The target was a carrier domain-containing protein from Bacillus, and the binder was a nanobody.

Target sequence: MSTLKTVKENLIQSVIASVLAVISEKGLKPVEELKIDGSPVEYAGDVGMFISALIELHDIFELNFEIDLNEVGTKFLTIESLVEYFMIRIVDEKI

Starting nanobody, numbered sequentially along the chain: QVQLVESGGGLVQPGGSLRLSCVASGFPIIFSDMNWFRQAPGKEREFVAGVKAIVGDTYYADSVKGRFTVSRDDAKNTVYLQMNSLKPEDTGVYYCKRSSKRPERPLWGQGTQVTVSS

Here is the predicted structure of the unmutated complex.
Amino acid sequence: MSTLKTVKENLIQSVIASVLAVISEKGLKPVEELKIDGSPVEYAGDVGMFISALIELHDIFELNFEIDLNEVGTKFLTIESLVEYFMIRIVDEKI
Amino acid sequence: QVQLVESGGGLVQPGGSLRLSCVASGFPIIFSDMNWFRQAPGKEREFVAGVKAIVGDTYYADSVKGRFTVSRDDAKNTVYLQMNSLKPEDTGVYYCKRSSKRPERPLWGQGTQVTVSS
Repeated sequence: MSTLKTVKENLIQSVIASVLAVISEKGLKPVEELKIDGSPVEYAGDVGMFISALIELHDIFELNFEIDLNEVGTKFLTIESLVEYFMIRIVDEKI
Repeated sequence: QVQLVESGGGLVQPGGSLRLSCVASGFPIIFSDMNWFRQAPGKEREFVAGVKAIVGDTYYADSVKGRFTVSRDDAKNTVYLQMNSLKPEDTGVYYCKRSSKRPERPLWGQGTQVTVSS
């Protein structure tokens, strides 16, 4: 049986894994090359590919897309900030 | 490509047990409510059991409560249905479903046949 601590750890790891996998796929970079403090826009290749990644991640997490597209290039400076955004959304809307 | 594939069905005597598996591909199951439904010949699909996204709380139809157990293995991306004390009334095709409040997101597997007969 999973404990509450184990559930939170599984959730965080699953969000991180999903973010890295989608960004890696869009940017054609191995997941191993993605750093937590690196830029997801740069890793995805360009803003358009990053928007495509955001759309896919919202689908995976079962979230409605609510990001202002005019701010997308400056809103997520790091992979870490992207993970934090989704963690907050998931906790607020699905727990 | 996203899909759900059920397995583990078969022919079993009343009082027997079966364990069904539903393997998901193309998406991680932890973020979705995952359900089992069944359909007997000539009847509509009916809910059997489910597991909630993330925390994994389980819930059951009254007709199977105490006999069936649903569980989720996030590492294997698989949902299980342990069916004990099977009755002829449990006969049908068992389907795995990814449920969603978003209209085009629900996903069904192709089903696995369970037959409970003497």

All structures and all effects on binding described here were computed from models, and none has been tested by experiment.

Trial 1 combined two mutations, I30V in CDR1 and I54Q in CDR2. Bottom line on I30V with I54Q: much poorer binding was predicted. In the starting design, I30 lay against S14 of the target, and I54 sat among L11, K94 and I95. The model gave no reliable placement for the double variant, so its new contacts could not be read. Q54 put a polar group where an oily one had been, which may have contributed, but the two changes were not separated. The starting design remained the reference.

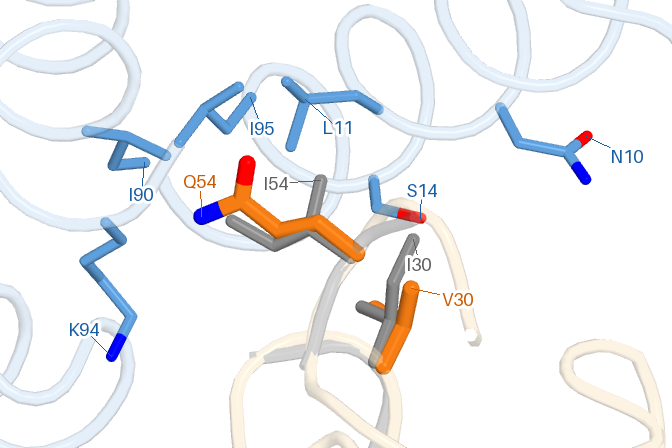
Close-up of I54Q and I30V, laid onto the earlier design's pose, with the old side chains in gray, the new ones in orange and target residues N10, L11, S14, I90, K94 and I95 in blue. Here and below, any dashes link polar atoms that lie close in one sampled model; the description keeps to bonds found in a majority of the models.

Trial 2 tested F31H in CDR1. Note re F31H: it was predicted to improve affinity for the target. F31 had been buried among L11, S14, V15, I60, F61 and I90 of the target. H31 touched fewer residues, keeping I60 and F61, but formed a hydrogen bond to S14. Nearby, the binder's I30 moved its contact from S14 to L11. A plausible reason is that histidine kept an aromatic ring while adding a polar group that could pair with the serine. F31H was carried forward into the reference.

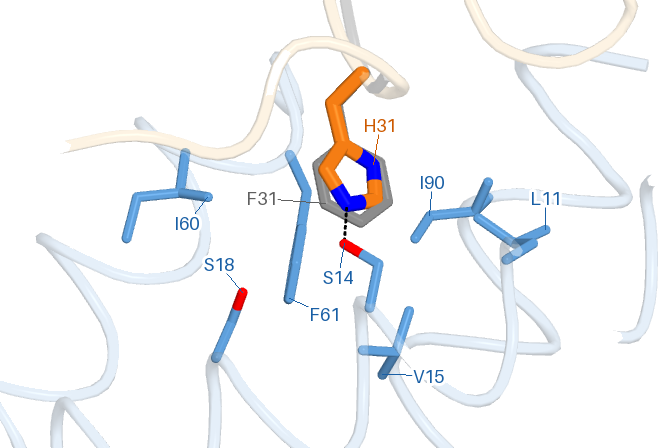
Close-up of F31H, with target residues L11, S14, V15, S18, I60, F61 and I90.

Trial 3 tested P28L in CDR1. Entry for the P28L variant of this binder. Verdict: a severely impaired binder, by prediction. P28 had rested against I60 of the target. L28 lost that contact and made only marginal ones with S14 and S18, while H31 also came away from I60. A salt bridge between the binder's R105 and D59 appeared in the model but did not offset the change. Leucine is oily too, so the loss may reflect its larger, more flexible shape. The reference kept P28.

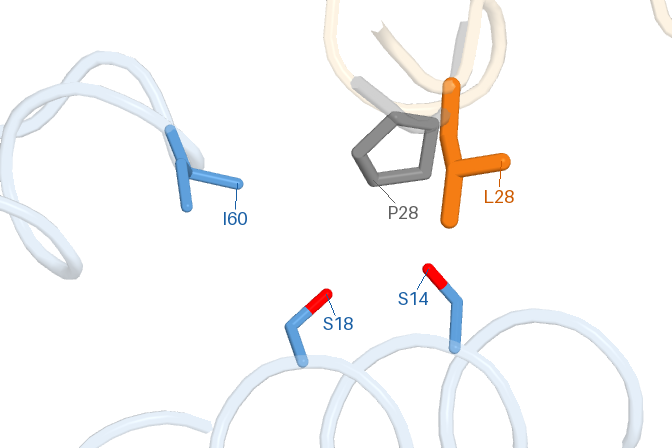
Close-up of P28L, with target residues S14, S18 and I60.

Trial 4 tested V55I in CDR2. Bottom line on V55I: binding was predicted to be essentially unaffected. V55 had lain against I95 of the target, and I55 did the same. No other change in contacts was seen. The two side chains are both branched and oily, differing by a single carbon, so a near-neutral result is unsurprising. With nothing gained, the reference kept V55.

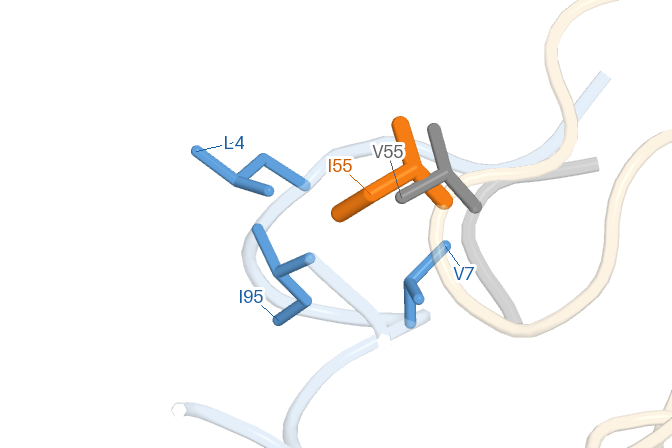
Close-up of V55I, with target residues L4, V7 and I95.

Trial 5 tested R102G in CDR3. Note re R102G: it was predicted to weaken affinity for the target. R102 had formed a salt bridge with D59 and a hydrogen bond to the backbone of L63. G102, with no side chain, held no lasting contact with the target. The effects spread through CDR3: S100 lost its hydrogen bond to E62, R105 lost its packing on D59 and its hydrogen bond to the D59 backbone, and the binder's E104 came near D59, a residue of the same charge. H31 gained a backbone hydrogen bond to K94. The likeliest reason for the weakening is the loss of a positive charge facing an acidic part of the target. The reference kept R102.

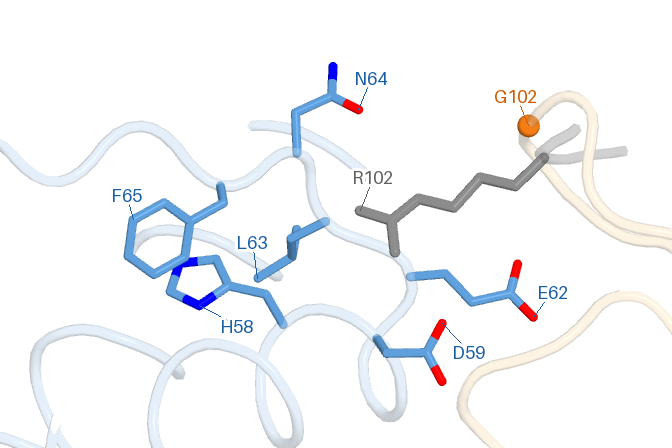
Close-up of R102G, with target residues H58, D59, E62, L63, N64 and F65.

Trial 6 tested H31D in CDR1. Entry for the H31D variant of this binder. Verdict: a severely impaired binder, by prediction. H31 had joined a hydrogen bond to S14 with contacts to I60 and F61 of the target. The model gave no dependable position for the variant, so the fate of those contacts is unknown. Aspartate is polar but carries a negative charge and has no ring, which probably suits the oily I60 and F61 poorly. The reference kept H31.

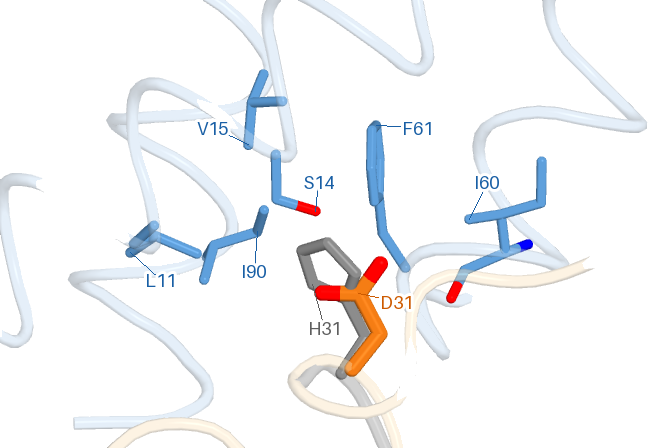
Close-up of H31D, laid onto the earlier design's pose, with target residues L11, S14, V15, I60, F61 and I90.

Trial 7 tested H31M at the same CDR1 position. Bottom line on H31M: poorer binding was predicted. The methionine lay against F61 and I90 of the target, so it still found oily neighbors. It no longer touched I60, however, and the hydrogen bond to S14 was gone. Methionine has neither a ring nor a group suited to replacing that hydrogen bond, which may explain the loss. The reference kept H31.

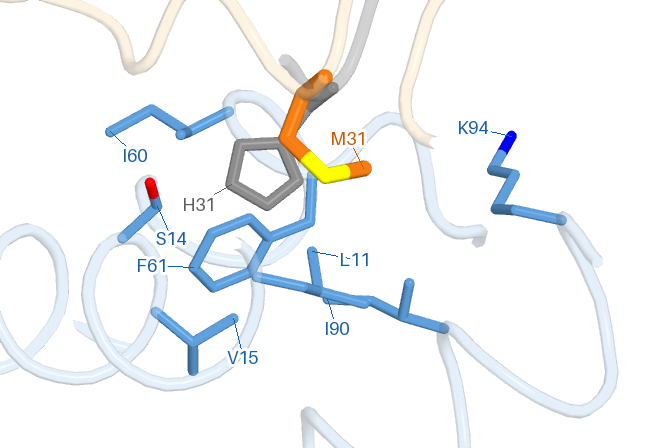
Close-up of H31M, with target residues L11, S14, V15, I60, F61, I90 and K94.

Trial 8 combined I54M in CDR2 with R105K in CDR3. Note re I54M with R105K: the pair was predicted to weaken affinity for the target greatly. I54 had contacted L11 and I95, and M54 contacted L11, I90 and K94 instead. R105 had packed on D59, formed a hydrogen bond to its backbone and made a salt bridge with E62. K105 kept only a salt bridge with D59. Losing the link to E62 may have mattered, since lysine offers fewer hydrogen-bonding groups than arginine, but the pair was not split and neither mutation can be singled out. The reference kept I54 and R105.

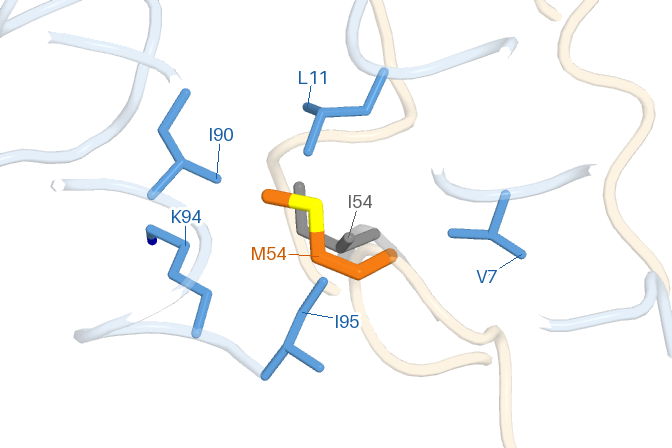
Close-up of I54M, with target residues V7, L11, I90, K94 and I95.

Trial 9 tested G56L in CDR2. Entry for the G56L variant of this binder. Verdict: an impaired binder, by prediction. G56 had made no lasting contact with the target, whereas L56 lay against V7. An added oily contact would ordinarily be expected to help, so the contacts do not explain this result. The reference kept G56.

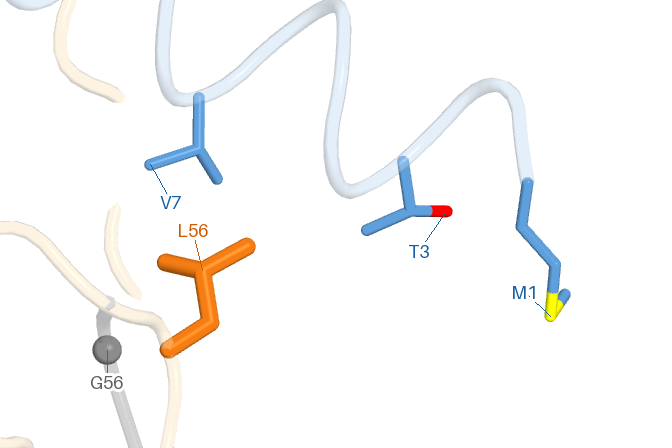
Close-up of G56L, with target residues M1, T3 and V7.

Trial 10 tested I54E in CDR2. Bottom line on I54E: improved binding was predicted. I54 had rested on L11 and I95 of the target. E54 touched both of these as well as I90 and K94, and it formed a salt bridge with K94. H31 also gained a backbone hydrogen bond to K94. The probable reason is charge: a negative side chain was placed beside a positive lysine without giving up the neighboring oily contacts. I54E was carried forward into the reference, alongside F31H.

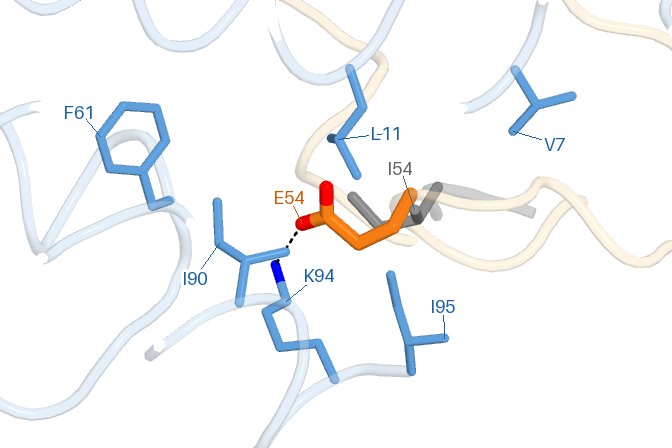
Close-up of I54E, with target residues V7, L11, F61, I90, K94 and I95.

Trial 11 tested S32K in CDR1. Note re S32K: it was predicted to weaken affinity for the target. S32 had only grazed E62. K32 appeared to do much more, with a salt bridge and close packing to E62 and a hydrogen bond to the backbone of D59. These contacts look favorable on paper, and they leave the poorer prediction unexplained. The reference kept S32.

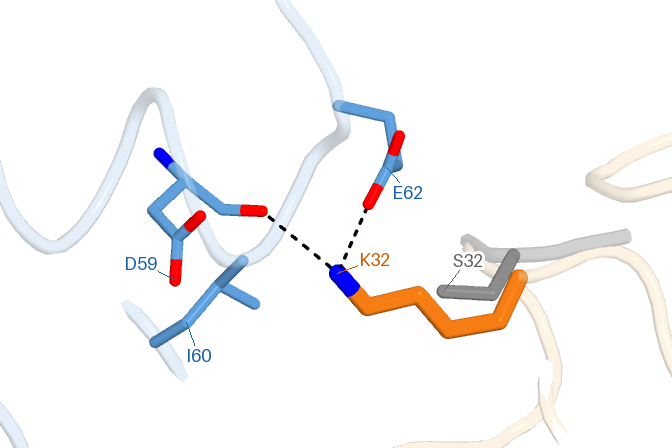
Close-up of S32K, with target residues D59, I60 and E62.

Trial 12 combined P28S in CDR1 with E54D in CDR2. Entry for the P28S and E54D variant of this binder. Verdict: a severely impaired binder, by prediction. P28 had lain against I60 of the target, and E54 had packed around L11, I90, K94 and I95 while pairing with K94. No trustworthy placement emerged for the variant, so its contacts could not be compared. Aspartate has the same charge as glutamate but a shorter side chain, and serine is less oily than proline. Either change could have contributed, and the trial did not separate them. The reference kept P28 and E54.

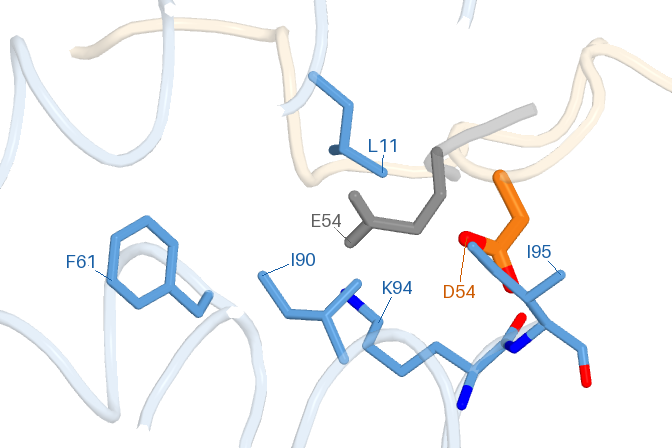
Close-up of E54D, laid onto the earlier design's pose, with target residues L11, F61, I90, K94 and I95.

Trial 13 tested S32Y in CDR1. Bottom line on S32Y: much poorer binding was predicted. S32 had made only slight contact with E62 of the target. The model could not place the tyrosine variant with confidence, so no new contacts can be described. Tyrosine is far bulkier than serine, and crowding is a possible reason. The reference kept S32.

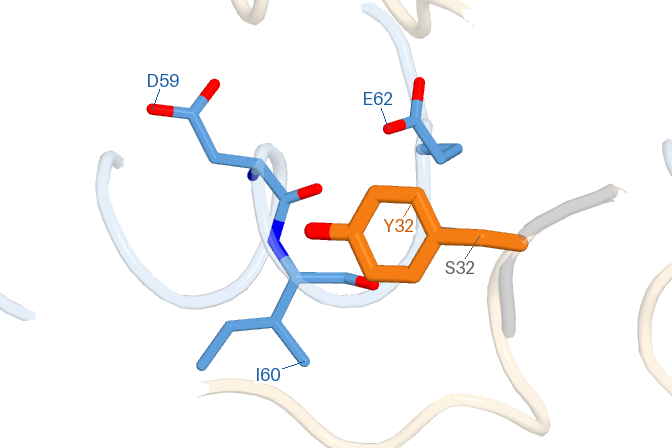
Close-up of S32Y, laid onto the earlier design's pose, with target residues D59, I60 and E62.

Trial 14 combined E54I in CDR2 with R105L in CDR3. Note re E54I with R105L: the pair was predicted to weaken affinity for the target. I54 kept contact with L11, K94 and I95 but lost I90 and the salt bridge with K94. L105 held no lasting contact, whereas R105 had engaged both D59 and E62. S32 gained a hydrogen bond to E62, and V55 lost its contact with I95. Both mutations removed a charge that had faced an opposite charge on the target, a likely reason for the joint loss, though their shares are unknown. The reference kept E54 and R105.

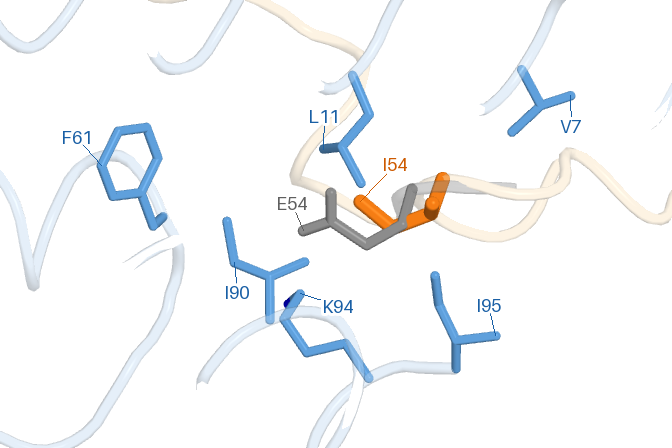
Close-up of E54I, with target residues V7, L11, F61, I90, K94 and I95.

Trial 15 tested I30Y in CDR1. Entry for the I30Y variant of this binder. Verdict: a severely impaired binder, by prediction. I30 had lain against N10 and L11 of the target. The variant had no reliable modeled position, so it is unclear what Y30 would touch. Tyrosine is larger and more polar than isoleucine, and may not fit the space that I30 filled. The reference kept I30.

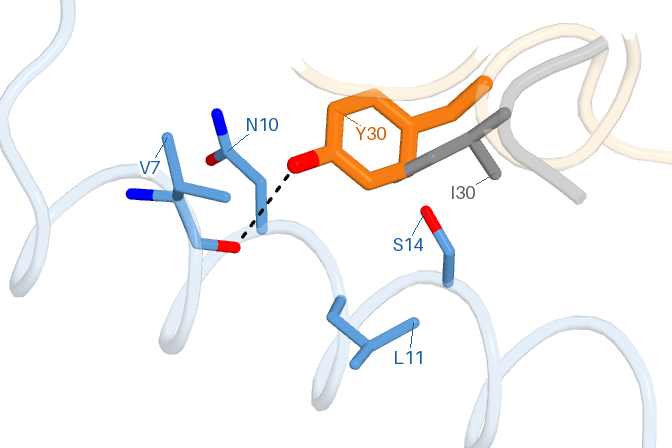
Close-up of I30Y, with target residues V7, N10, L11 and S14.

Trial 16 combined S99E and P106N, both in CDR3. Bottom line on S99E with P106N: improved binding was predicted. Neither S99 nor P106 had made a lasting contact with the target. E99 came only marginally near E62, and N106 still touched nothing. The one other gain was contact between H31 and S14. These small changes do not account for the improvement, and the two mutations were not tested apart. Both were carried forward into the reference.

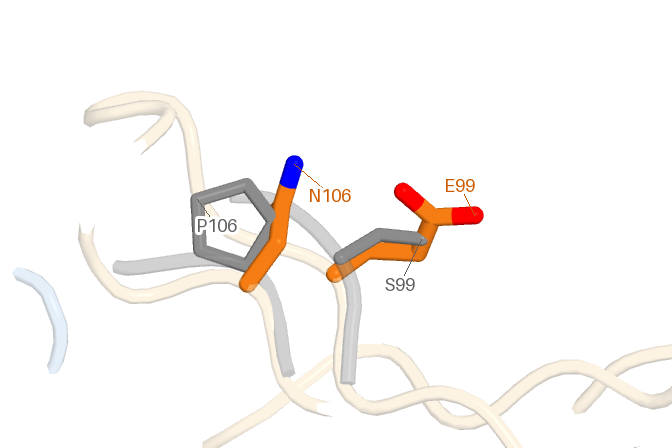
Close-up of S99E and P106N, with no target residue near enough to be drawn.

Trial 17 tested R105M in CDR3. Note re R105M: it was predicted to weaken affinity for the target. R105 had packed on D59, formed a hydrogen bond to its backbone and made a salt bridge with E62. M105 only skimmed D59. Methionine is uncharged and cannot replace the salt bridge, which probably explains the loss. The reference kept R105.

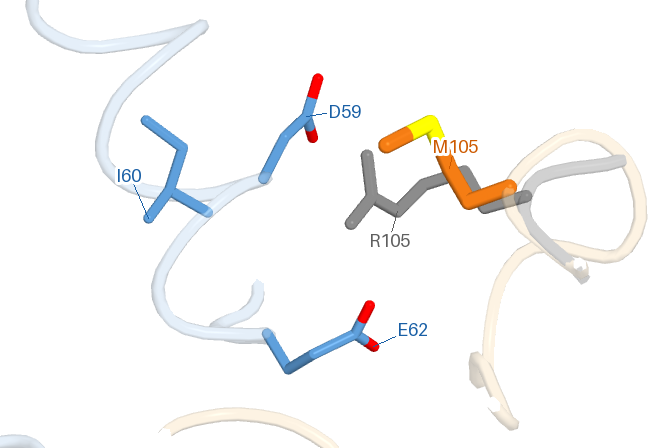
Close-up of R105M, with target residues D59, I60 and E62.

Trial 18 tested R105H at the same CDR3 position. Entry for the R105H variant of this binder. Verdict: an impaired binder, by prediction. In place of arginine's contacts, H105 formed hydrogen bonds to D59 and E62 and packed on both. S32 gained a hydrogen bond to E62, and R98 a salt bridge with it. Against this, H31 lost its contacts with S14 and I60, and E104 came near the like-charged D59. Histidine usually carries less positive charge than arginine, so it may answer the two acidic residues less fully. The reference kept R105.

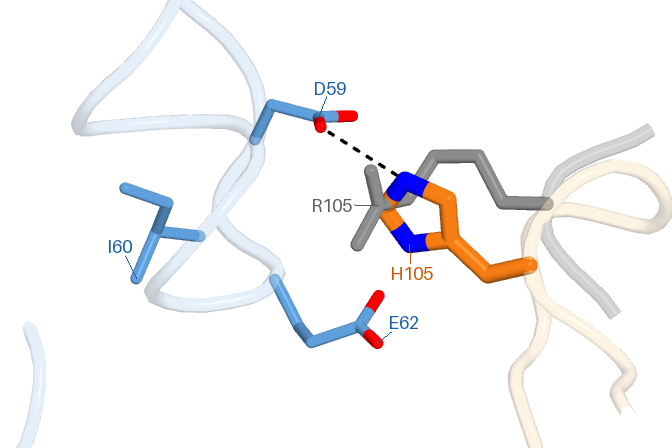
Close-up of R105H, with target residues D59, I60 and E62.

The overall best was the design from trial 16, which carried F31H, I54E, S99E and P106N. It was predicted to bind far better than the starting design.

Final nanobody: QVQLVESGGGLVQPGGSLRLSCVASGFPIIHSDMNWFRQAPGKEREFVAGVKAEVGDTYYADSVKGRFTVSRDDAKNTVYLQMNSLKPEDTGVYYCKRESKRPERNLWGQGTQVTVSS

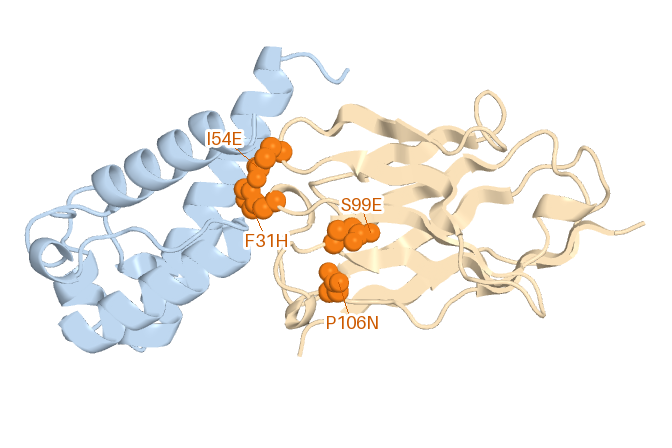
The whole final complex, with the target in pale blue, the binder in pale orange and the side chains that differ from the start as orange spheres.

Taken together, the predictions favor a binder that matches two charged areas of this target and fits the oily surface between them. At position 31, they favor a side chain that is both aromatic and able to form hydrogen bonds, placed near S14, I60 and F61. Histidine was preferred to phenylalanine, methionine and aspartate. At position 54, they favor glutamate, which can pair with K94 while resting on L11, I90 and I95. Aspartate, glutamine and methionine appeared there only in losing pairs, so their own effects remain uncertain.

In CDR3, the predictions favor arginine at 105, facing D59 and E62. Methionine and histidine were each poorer there alone, and lysine and leucine were poorer in pairs. Arginine at 102, facing D59, was also preferred to glycine. Among the smaller contacts, proline at 28 was preferred to leucine, and isoleucine at 30 to tyrosine. Valine or isoleucine served equally well at 55.

The predictions advise against enlarging S32 or G56, even where the larger side chain seemed to gain contacts. They also advise against removing positive charge opposite D59 and E62. S99E and P106N helped as a pair, but for reasons the contacts do not show, so they offer a weaker lesson than the changes at 31 and 54.